The target is a DUF4325 domain-containing protein from Lactobacillaceae, possibly just one domain of it. Its binding site is mostly loop, flanked by a few helical residues.

Target sequence: MILNIHDYIDSSLAVSADQGQKVFEKITDTIKKDEKIIIKFSELRTITTAFLNTAIGQLYNVGSVSTLNNYIHIDGSTLSPSQREKVRLVMQNAKQQLTSEEANAEMNRDD

Starting binder, an 87-residue minibinder: MKLTKAEKLKLLIKILKKKIKTAKNEDQRQVYSEVKSAFKSELKTGKKAKKKPGKPISYKELLEALKSQMDENDPDFIKMKKIIKSL

Computed backbone of the complex, before any changes:
């Protein structure tokens, strides 16, 4: 499946958590159907961190890195250099936050 | 008396220039810059800026983008919302 974000949110401004949530739900629904998804960022005039955290970063709360990598391909050719770096940082921060939560959960175990 | 469309666009651009200078983070700066760019384009061409050929960027899209970055009680947001709705 190909998800063109501009067409899906009907906007060139990918800026809000509400828009990001719609994209997140489409991605998770596609994965539940055992379908691979290619995410394209064509024709977006701006992409905010708030949008990316909700649409992409949130995925690491509901799926493992290995599972998400099997289903999700981000088409980096549709991103400018600065946009690619922003996506990379959002994904890196989401992975680090998950690792911190795992460590905290382990420390809080009564075993 | 009543502001012309061009005067309204100039006022929006002026407010957004100030918001860019005082933006608290990169998301705010990007959104304010993009909305300003859309109004500058309309001021120059007389036509709404386009998100793709034949499909203009709506004032609703621009207002929702501003709302994503601003408290709805912010005096600057309230002022811009009123101006945008009067376009």
């Amino acid at each position: 499946m190909i998800l063109n974000i501009h067409d899906y949110i009907d906007s060139s401004l990918a800026v809000s958590a509400d828009q990001g949530q719609k994209v997140f739900e489409k991605i998770t629904d596609t994965i539940k159907k055992d379908e691979k998804i290619i995410i394209k960022f064509s024709e977006l005039r701006t992409i905010t961190t708030a949008f990316l955290n909700t649409a992409i970063g949130q995925l690491y709360n509901v799926g493992s890195v290995s599972t998400l990598n099997n289903y999700i391909h981000i088409d980096g050719s549709t991103l400018s250099p600065s946009q690619r770096e922003k996506v990379r940082l959002v994904m890196q921060n989401a992975k680090q936050q998950l690792t911190s939560e795992e460590a905290n959960a382990e420390m809080n175990r009564d075993d | 008396m009543k502001l012309t469309k061009a005067e309204k666009l100039k006022l929006l651009i002026k407010i957004l220039k100030k918001k860019i200078k005082t933006a608290k983070n990169e998301d705010q700066r990007q959104v304010y810059s993009e909305v300003k760019s859309a109004f500058k384009s309309e001021l120059k061409t007389g036509k709404k800026a386009k998100k793709k050929p034949g499909k203009p960027i709506s004032y609703k899209e621009l207002l929702e983008a501003l709302k994503s970055q601003m408290d709805e009680n912010d005096p600057d947001f309230i002022k811009m919302k009123k101006i945008i709705k009067s376009l």

The site includes two target loops, spanning D10 to S16 and E43 to T48, with H6, D7, T49, A50 and K86 in helices. The binder meets it with helix 2, helix 3 and the loop between them. All structures and binding outcomes here are computed, and none is measured.

## Mutant 1

Q: What follows from four binder swaps: S to V at position 37 (helix 2), K to D at 55 (loop), and E to G at 61 and L to V at 62 (helix 3)?

A: Predicted affinity falls, and no reliable binding pose emerges. K55 originally forms a salt bridge with target D10, which an aspartate could repel, and glycine lacks the side chain with which E61 hydrogen-bonds to target S11. S37 and L62 only graze the target. No single swap can be blamed.

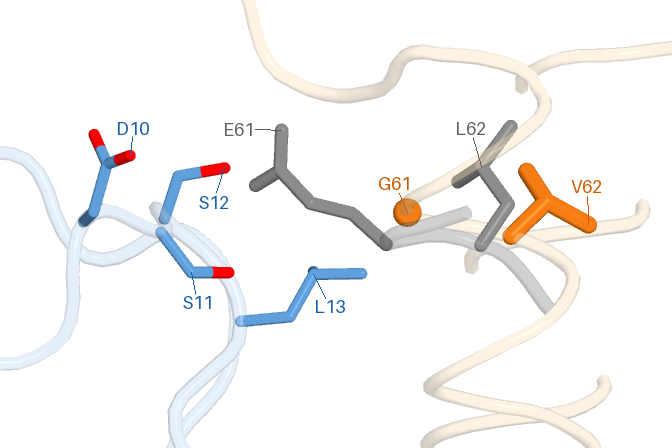
E to G at 61 and L to V at 62 near target D10 to L13, with old side chains gray, new ones orange and target residues blue. These views use one predicted model apiece and draw its polar contacts as dashes; a bond that most other predictions lack is treated as absent in the text.

## Mutant 2

Q: What does Q to Y at position 69, in binder helix 3, do?

A: Predicted affinity rises, making this the best design so far. Glutamine hardly reaches target V15 and T48. Tyrosine packs against V15 and hydrogen-bonds to its backbone and to T48, so a large ring with a polar tip seems to suit this spot. Binder Q30 and K50 also gain hydrogen bonds, although D27 and K52 lose some polar contacts.

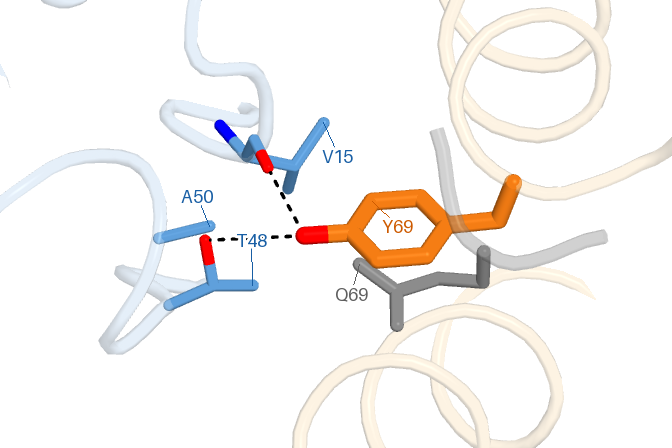
Q to Y at 69, with target V15, T48 and A50.

## Mutant 3

Q: How does K to S at position 51, in the binder's loop, fare?

A: Predicted affinity holds steady, and the swap is not kept. Lysine hydrogen-bonds to target H6 and rests against H6 and S12, while serine merely brushes target S12 and E43. The lysine's contacts appear dispensable.

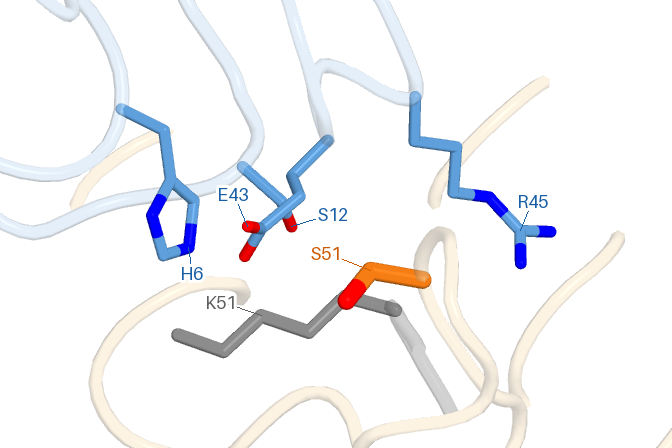
K to S at 51, with target H6, S12, E43 and R45.

## Mutant 4

Q: What about K to Y at position 52, next along the loop?

A: Predicted affinity falls, so lysine stays. It packs against target E43 and forms a salt bridge with it, whereas tyrosine makes only glancing contact. A flexible, positive side chain probably suits this acidic neighbor better than a neutral ring.

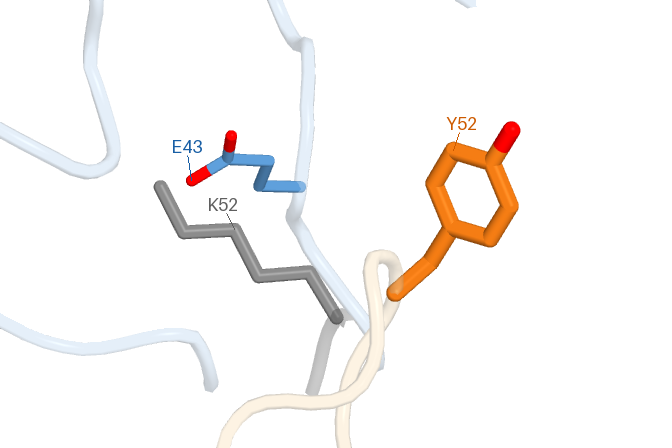
K to Y at 52, with target E43.

## Mutant 5

Q: What comes of combining Q to E at position 30, S to N at 37, K to F at 51 and Y to E at 69?

A: Predicted affinity falls sharply, and all four are discarded. Binder Q30 hydrogen-bonds to target T46, K86 and the I47 backbone. Glutamate, which cannot donate hydrogen bonds, has only a salt bridge to K86. E69 gives up the tyrosine's hydrogen bonds and packing, N37 makes no lasting contact, and F51 lies against target E43, L44 and R45. The losses at 30 and 69 are plausible causes, but neither is isolated.

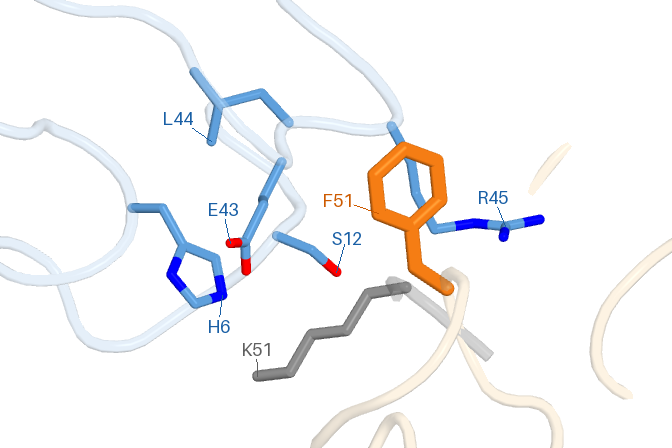
K to F at 51, with target H6, S12, E43, L44 and R45.

## Mutant 6

Q: What is the effect of K to N at position 51?

A: Predicted affinity is essentially unchanged, so the best design so far stands. Asparagine leaves target H6 and S12 to pack against target E43 and hydrogen-bond to its backbone, while binder K52 loses its salt bridge. Position 51 seems to tolerate several polar side chains.

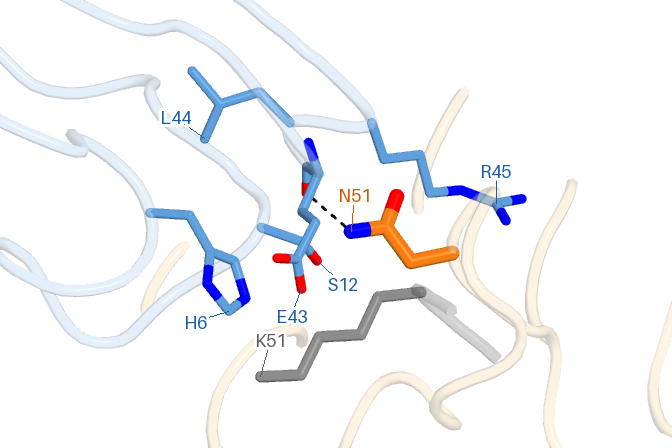
K to N at 51, with target H6, S12, E43, L44 and R45.

## Mutant 7

Q: Suppose helix 2 takes D to E at position 27 and E to I at 34, while helix 3 takes E to P at 61 and S to V at 68. What happens?

A: Predicted affinity falls steeply, with no dependable pose, and nothing is kept. The swaps replace D27's hydrogen bonds to the target T49 and A50 backbone, E34's salt bridge to target R45, and E61's hydrogen bonds to target S11 and S12. S68 only skims target S16. Proline may also distort helix 3, but the causes cannot be separated.

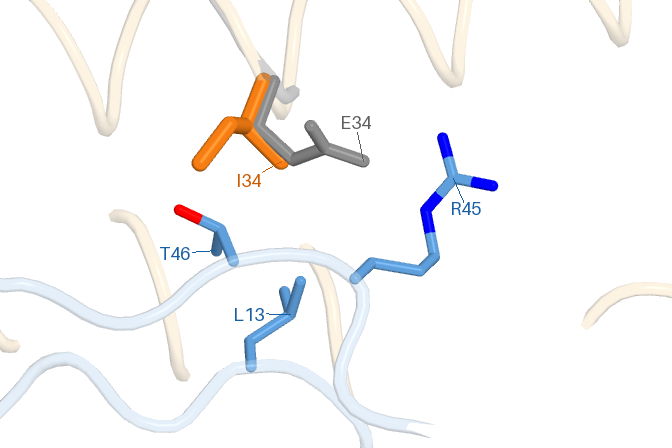
E to I at 34, with the mutant laid onto the earlier design's pose beside target L13, R45 and T46.

## Mutant 8

Q: What does S to E at position 41, in helix 2, change?

A: Predicted affinity rises, and this becomes the best design so far. Serine has no stable target contact, but the longer, negative glutamate forms a salt bridge with target R45. This apparently outweighs losing the hydrogen bond from binder Y69 to target T48 and the salt bridge from binder K52 to target E43. That bridge alone therefore seems not to explain mutant 4.

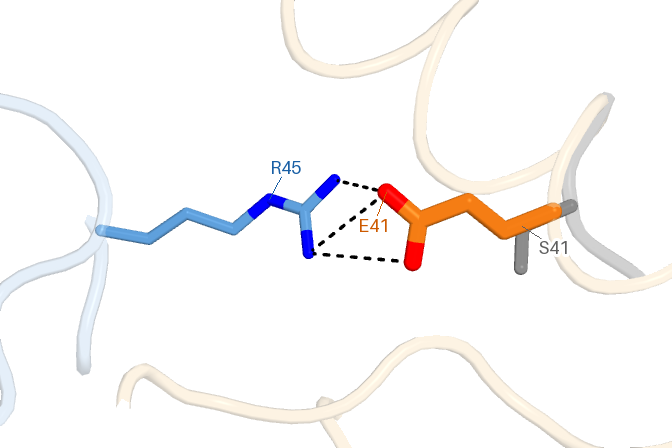
S to E at 41, with target R45.

## Mutant 9

Q: How does the binder respond to D to T at position 27?

A: A large fall in predicted affinity follows, and the pose becomes uncertain. Aspartate stays. It packs against target T48 and T49 and hydrogen-bonds to the backbone of T49 and A50. Carboxylates are well suited to backbone NH groups at the start of a helix, and neutral, branched threonine is probably a poor substitute.

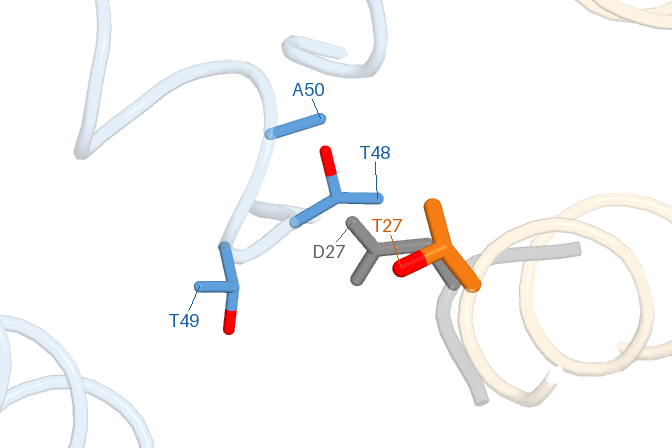
D to T at 27, with target T48, T49 and A50.

## Mutant 10

Q: What results from P to G at position 53, in the loop?

A: Predicted affinity rises, giving a new best design so far. Proline grazes target E43 and glycine has no consistent contact, so direct contacts do not explain the gain. A more flexible loop may settle differently: binder K51 shifts from target H6 and S12 to E43, and binder Y69 regains its hydrogen bond to target T48.

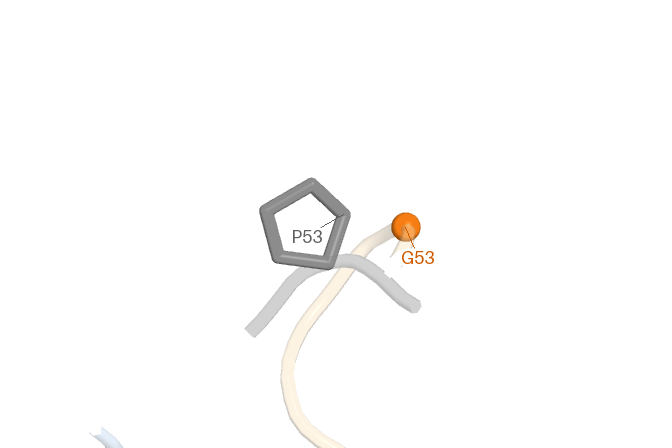
P to G at 53, with no target residue close enough to be drawn.

## Mutant 11

Q: What does A to L at position 49, also in the loop, do?

A: Predicted affinity falls a long way, and alanine is retained. Leucine packs against target R45, which alanine scarcely meets. However, binder Q30 loses its hydrogen bond to target T46 and its packing against T48. The extra bulk may disturb neighboring contacts that matter more than the one it adds.

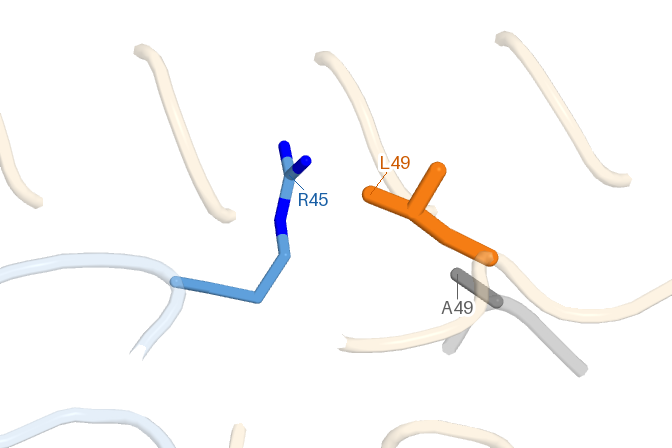
A to L at 49, with target R45.

## Mutant 12

Q: How do E to D at position 34, A to W at 49, K to Q at 50 and E to N at 61 fare together?

A: Predicted affinity falls heavily, and none is carried forward. D34 trades the salt bridge to target R45 for hydrogen bonds to R45 and T46. Q50 loses a backbone hydrogen bond to R45, and N61 bonds to the target D10 backbone instead of S11 and S12. W49 packs against R45 while binder Q30 loses the same contacts as in mutant 11. This again suggests crowding at 49, though any of the swaps could contribute.

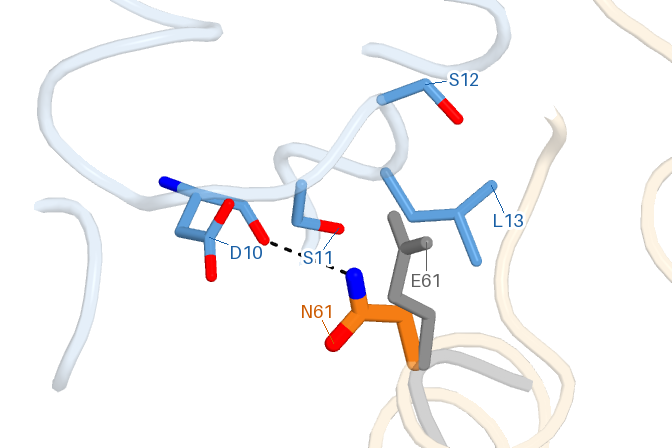
E to N at 61, with target D10, S11, S12 and L13.

## Mutant 13

Q: What follows from E to V at position 34, A to M at 38, K to S at 51 and, in helix 4, F to L at 77?

A: Predicted affinity rises, and all four enter the best design so far. V34 gives up the salt bridge to target R45 but still packs against T46. M38 lies against target L13 and R45, where alanine only grazed R45, and its flexible, nonpolar chain plausibly suits both the leucine and the arginine's stem. S51 and the binder G53 backbone hydrogen-bond to target E43. Position 77 makes no regular contact before or after. The credit belongs to the set.

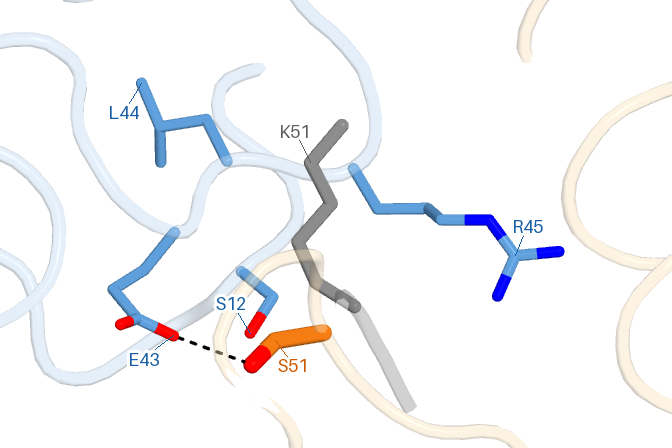
K to S at 51, with target S12, E43, L44 and R45.

## Mutant 14

Q: What does D to T at position 27 do in this background?

A: Again predicted affinity falls sharply, and aspartate stays. Threonine packs against target A50 but makes neither backbone hydrogen bond. Binder Q30 also loses its bonds to target T46, I47 and K86, suggesting that D27 helps hold this part of helix 2 in place.

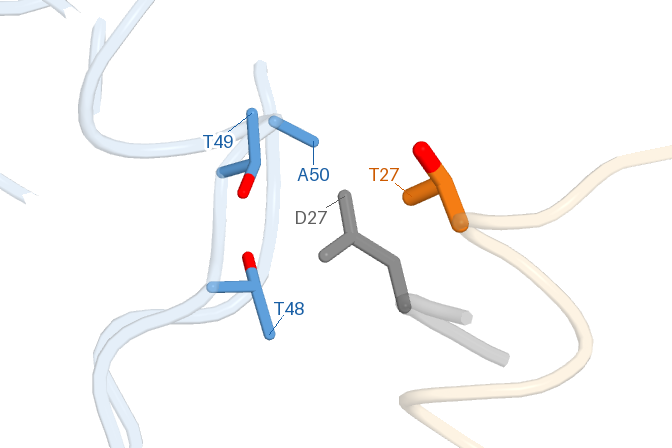
D to T at 27, with target T48, T49 and A50.

## Mutant 15

Q: How does M to L at position 38 compare?

A: Predicted affinity barely moves, and methionine is kept. Leucine only brushes target L13 and R45, but binder V34 now packs against L13, perhaps compensating. Hydrogen bonds from binder S37 to target R45, and from binder S51 and G53 to target E43, vanish at little apparent cost.

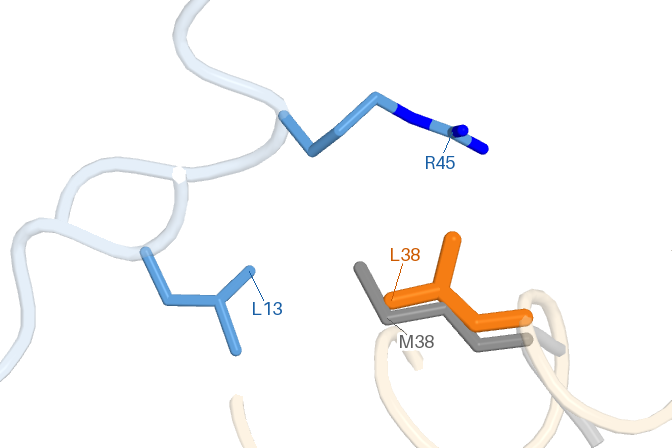
M to L at 38, with target L13 and R45.

## Mutant 16

Q: What happens with E to M at position 61, in helix 3?

A: Predicted affinity falls, so the swap is dropped. Methionine still packs against target S11 but lacks glutamate's hydrogen bonds to S11 and the S12 backbone. This polar patch seems to need a good hydrogen-bond acceptor. In the binder's loop, K55 gains a salt bridge to target E43 while S51 and G53 lose their bonds to it.

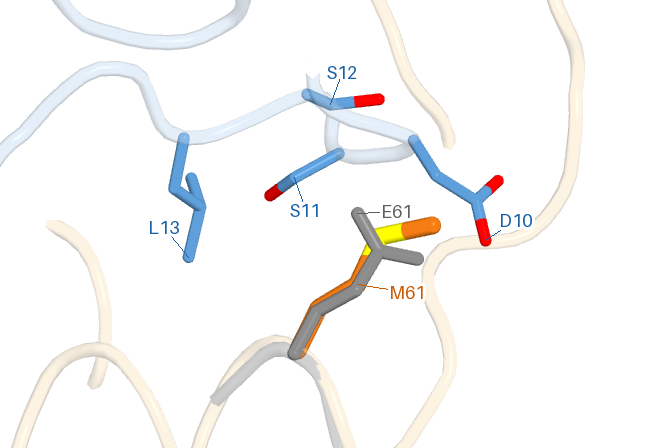
E to M at 61, with target D10, S11, S12 and L13.

## Mutant 17

Q: What about E to I at position 61?

A: Here too predicted affinity falls, and glutamate remains. Isoleucine packs against target S11 and L13 but forms neither hydrogen bond, and binder S37 and S51 lose contacts as well. Added nonpolar contact apparently cannot replace the carboxylate.

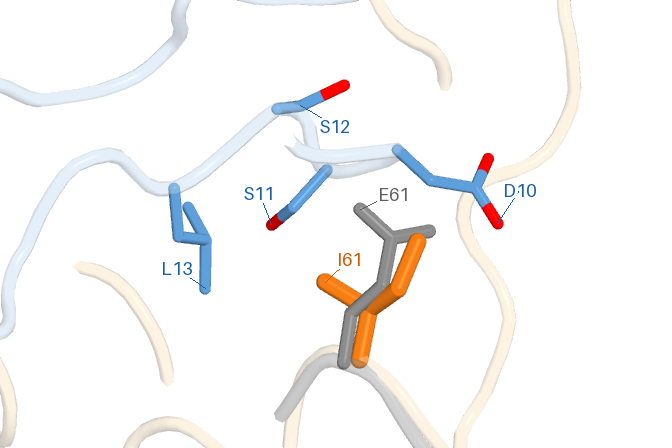
E to I at 61, with target D10, S11, S12 and L13.

The best design overall is mutant 13, which also carries the swaps from mutants 2, 8 and 10. Its predicted affinity is far above the starting binder's, and its interface is modelled with confidence.

Final sequence: MKLTKAEKLKLLIKILKKKIKTAKNEDQRQVYSVVKSMFKEELKTGKKAKSKGGKPISYKELLEALKSYMDENDPDLIKMKKIIKSL

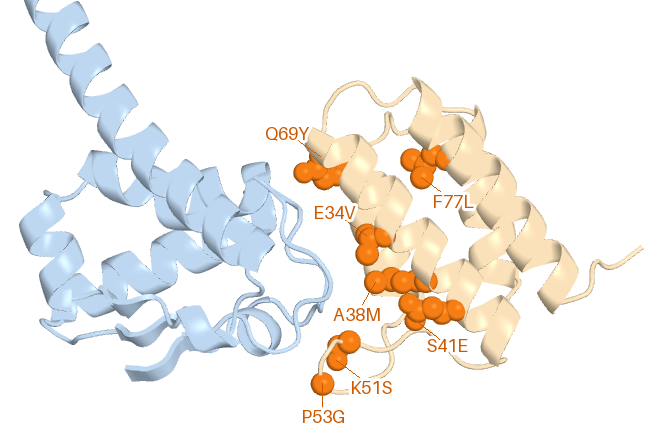
The final complex, with the target pale blue, the binder pale orange and side chains that differ from the start as orange spheres.

The predictions favor a binder that hydrogen-bonds to the target's exposed backbone. That means aspartate at binder position 27 for target T49 and A50, glutamate at 61 for target S11 and S12, and tyrosine at 69, which also packs against target V15. Binder Q30 links target T46, I47 and K86, though it is never swapped alone.

Around target R45, they favor glutamate at binder position 41. Nonpolar residues at 34 and 38 fit as a pair, with methionine or leucine serving at 38. In the binder's loop, they favor alanine at 49, lysine at 52 and glycine at 53, while 51 accepts several polar residues. They disfavor threonine at 27, bulk at 49, tyrosine at 52 and nonpolar side chains at 61.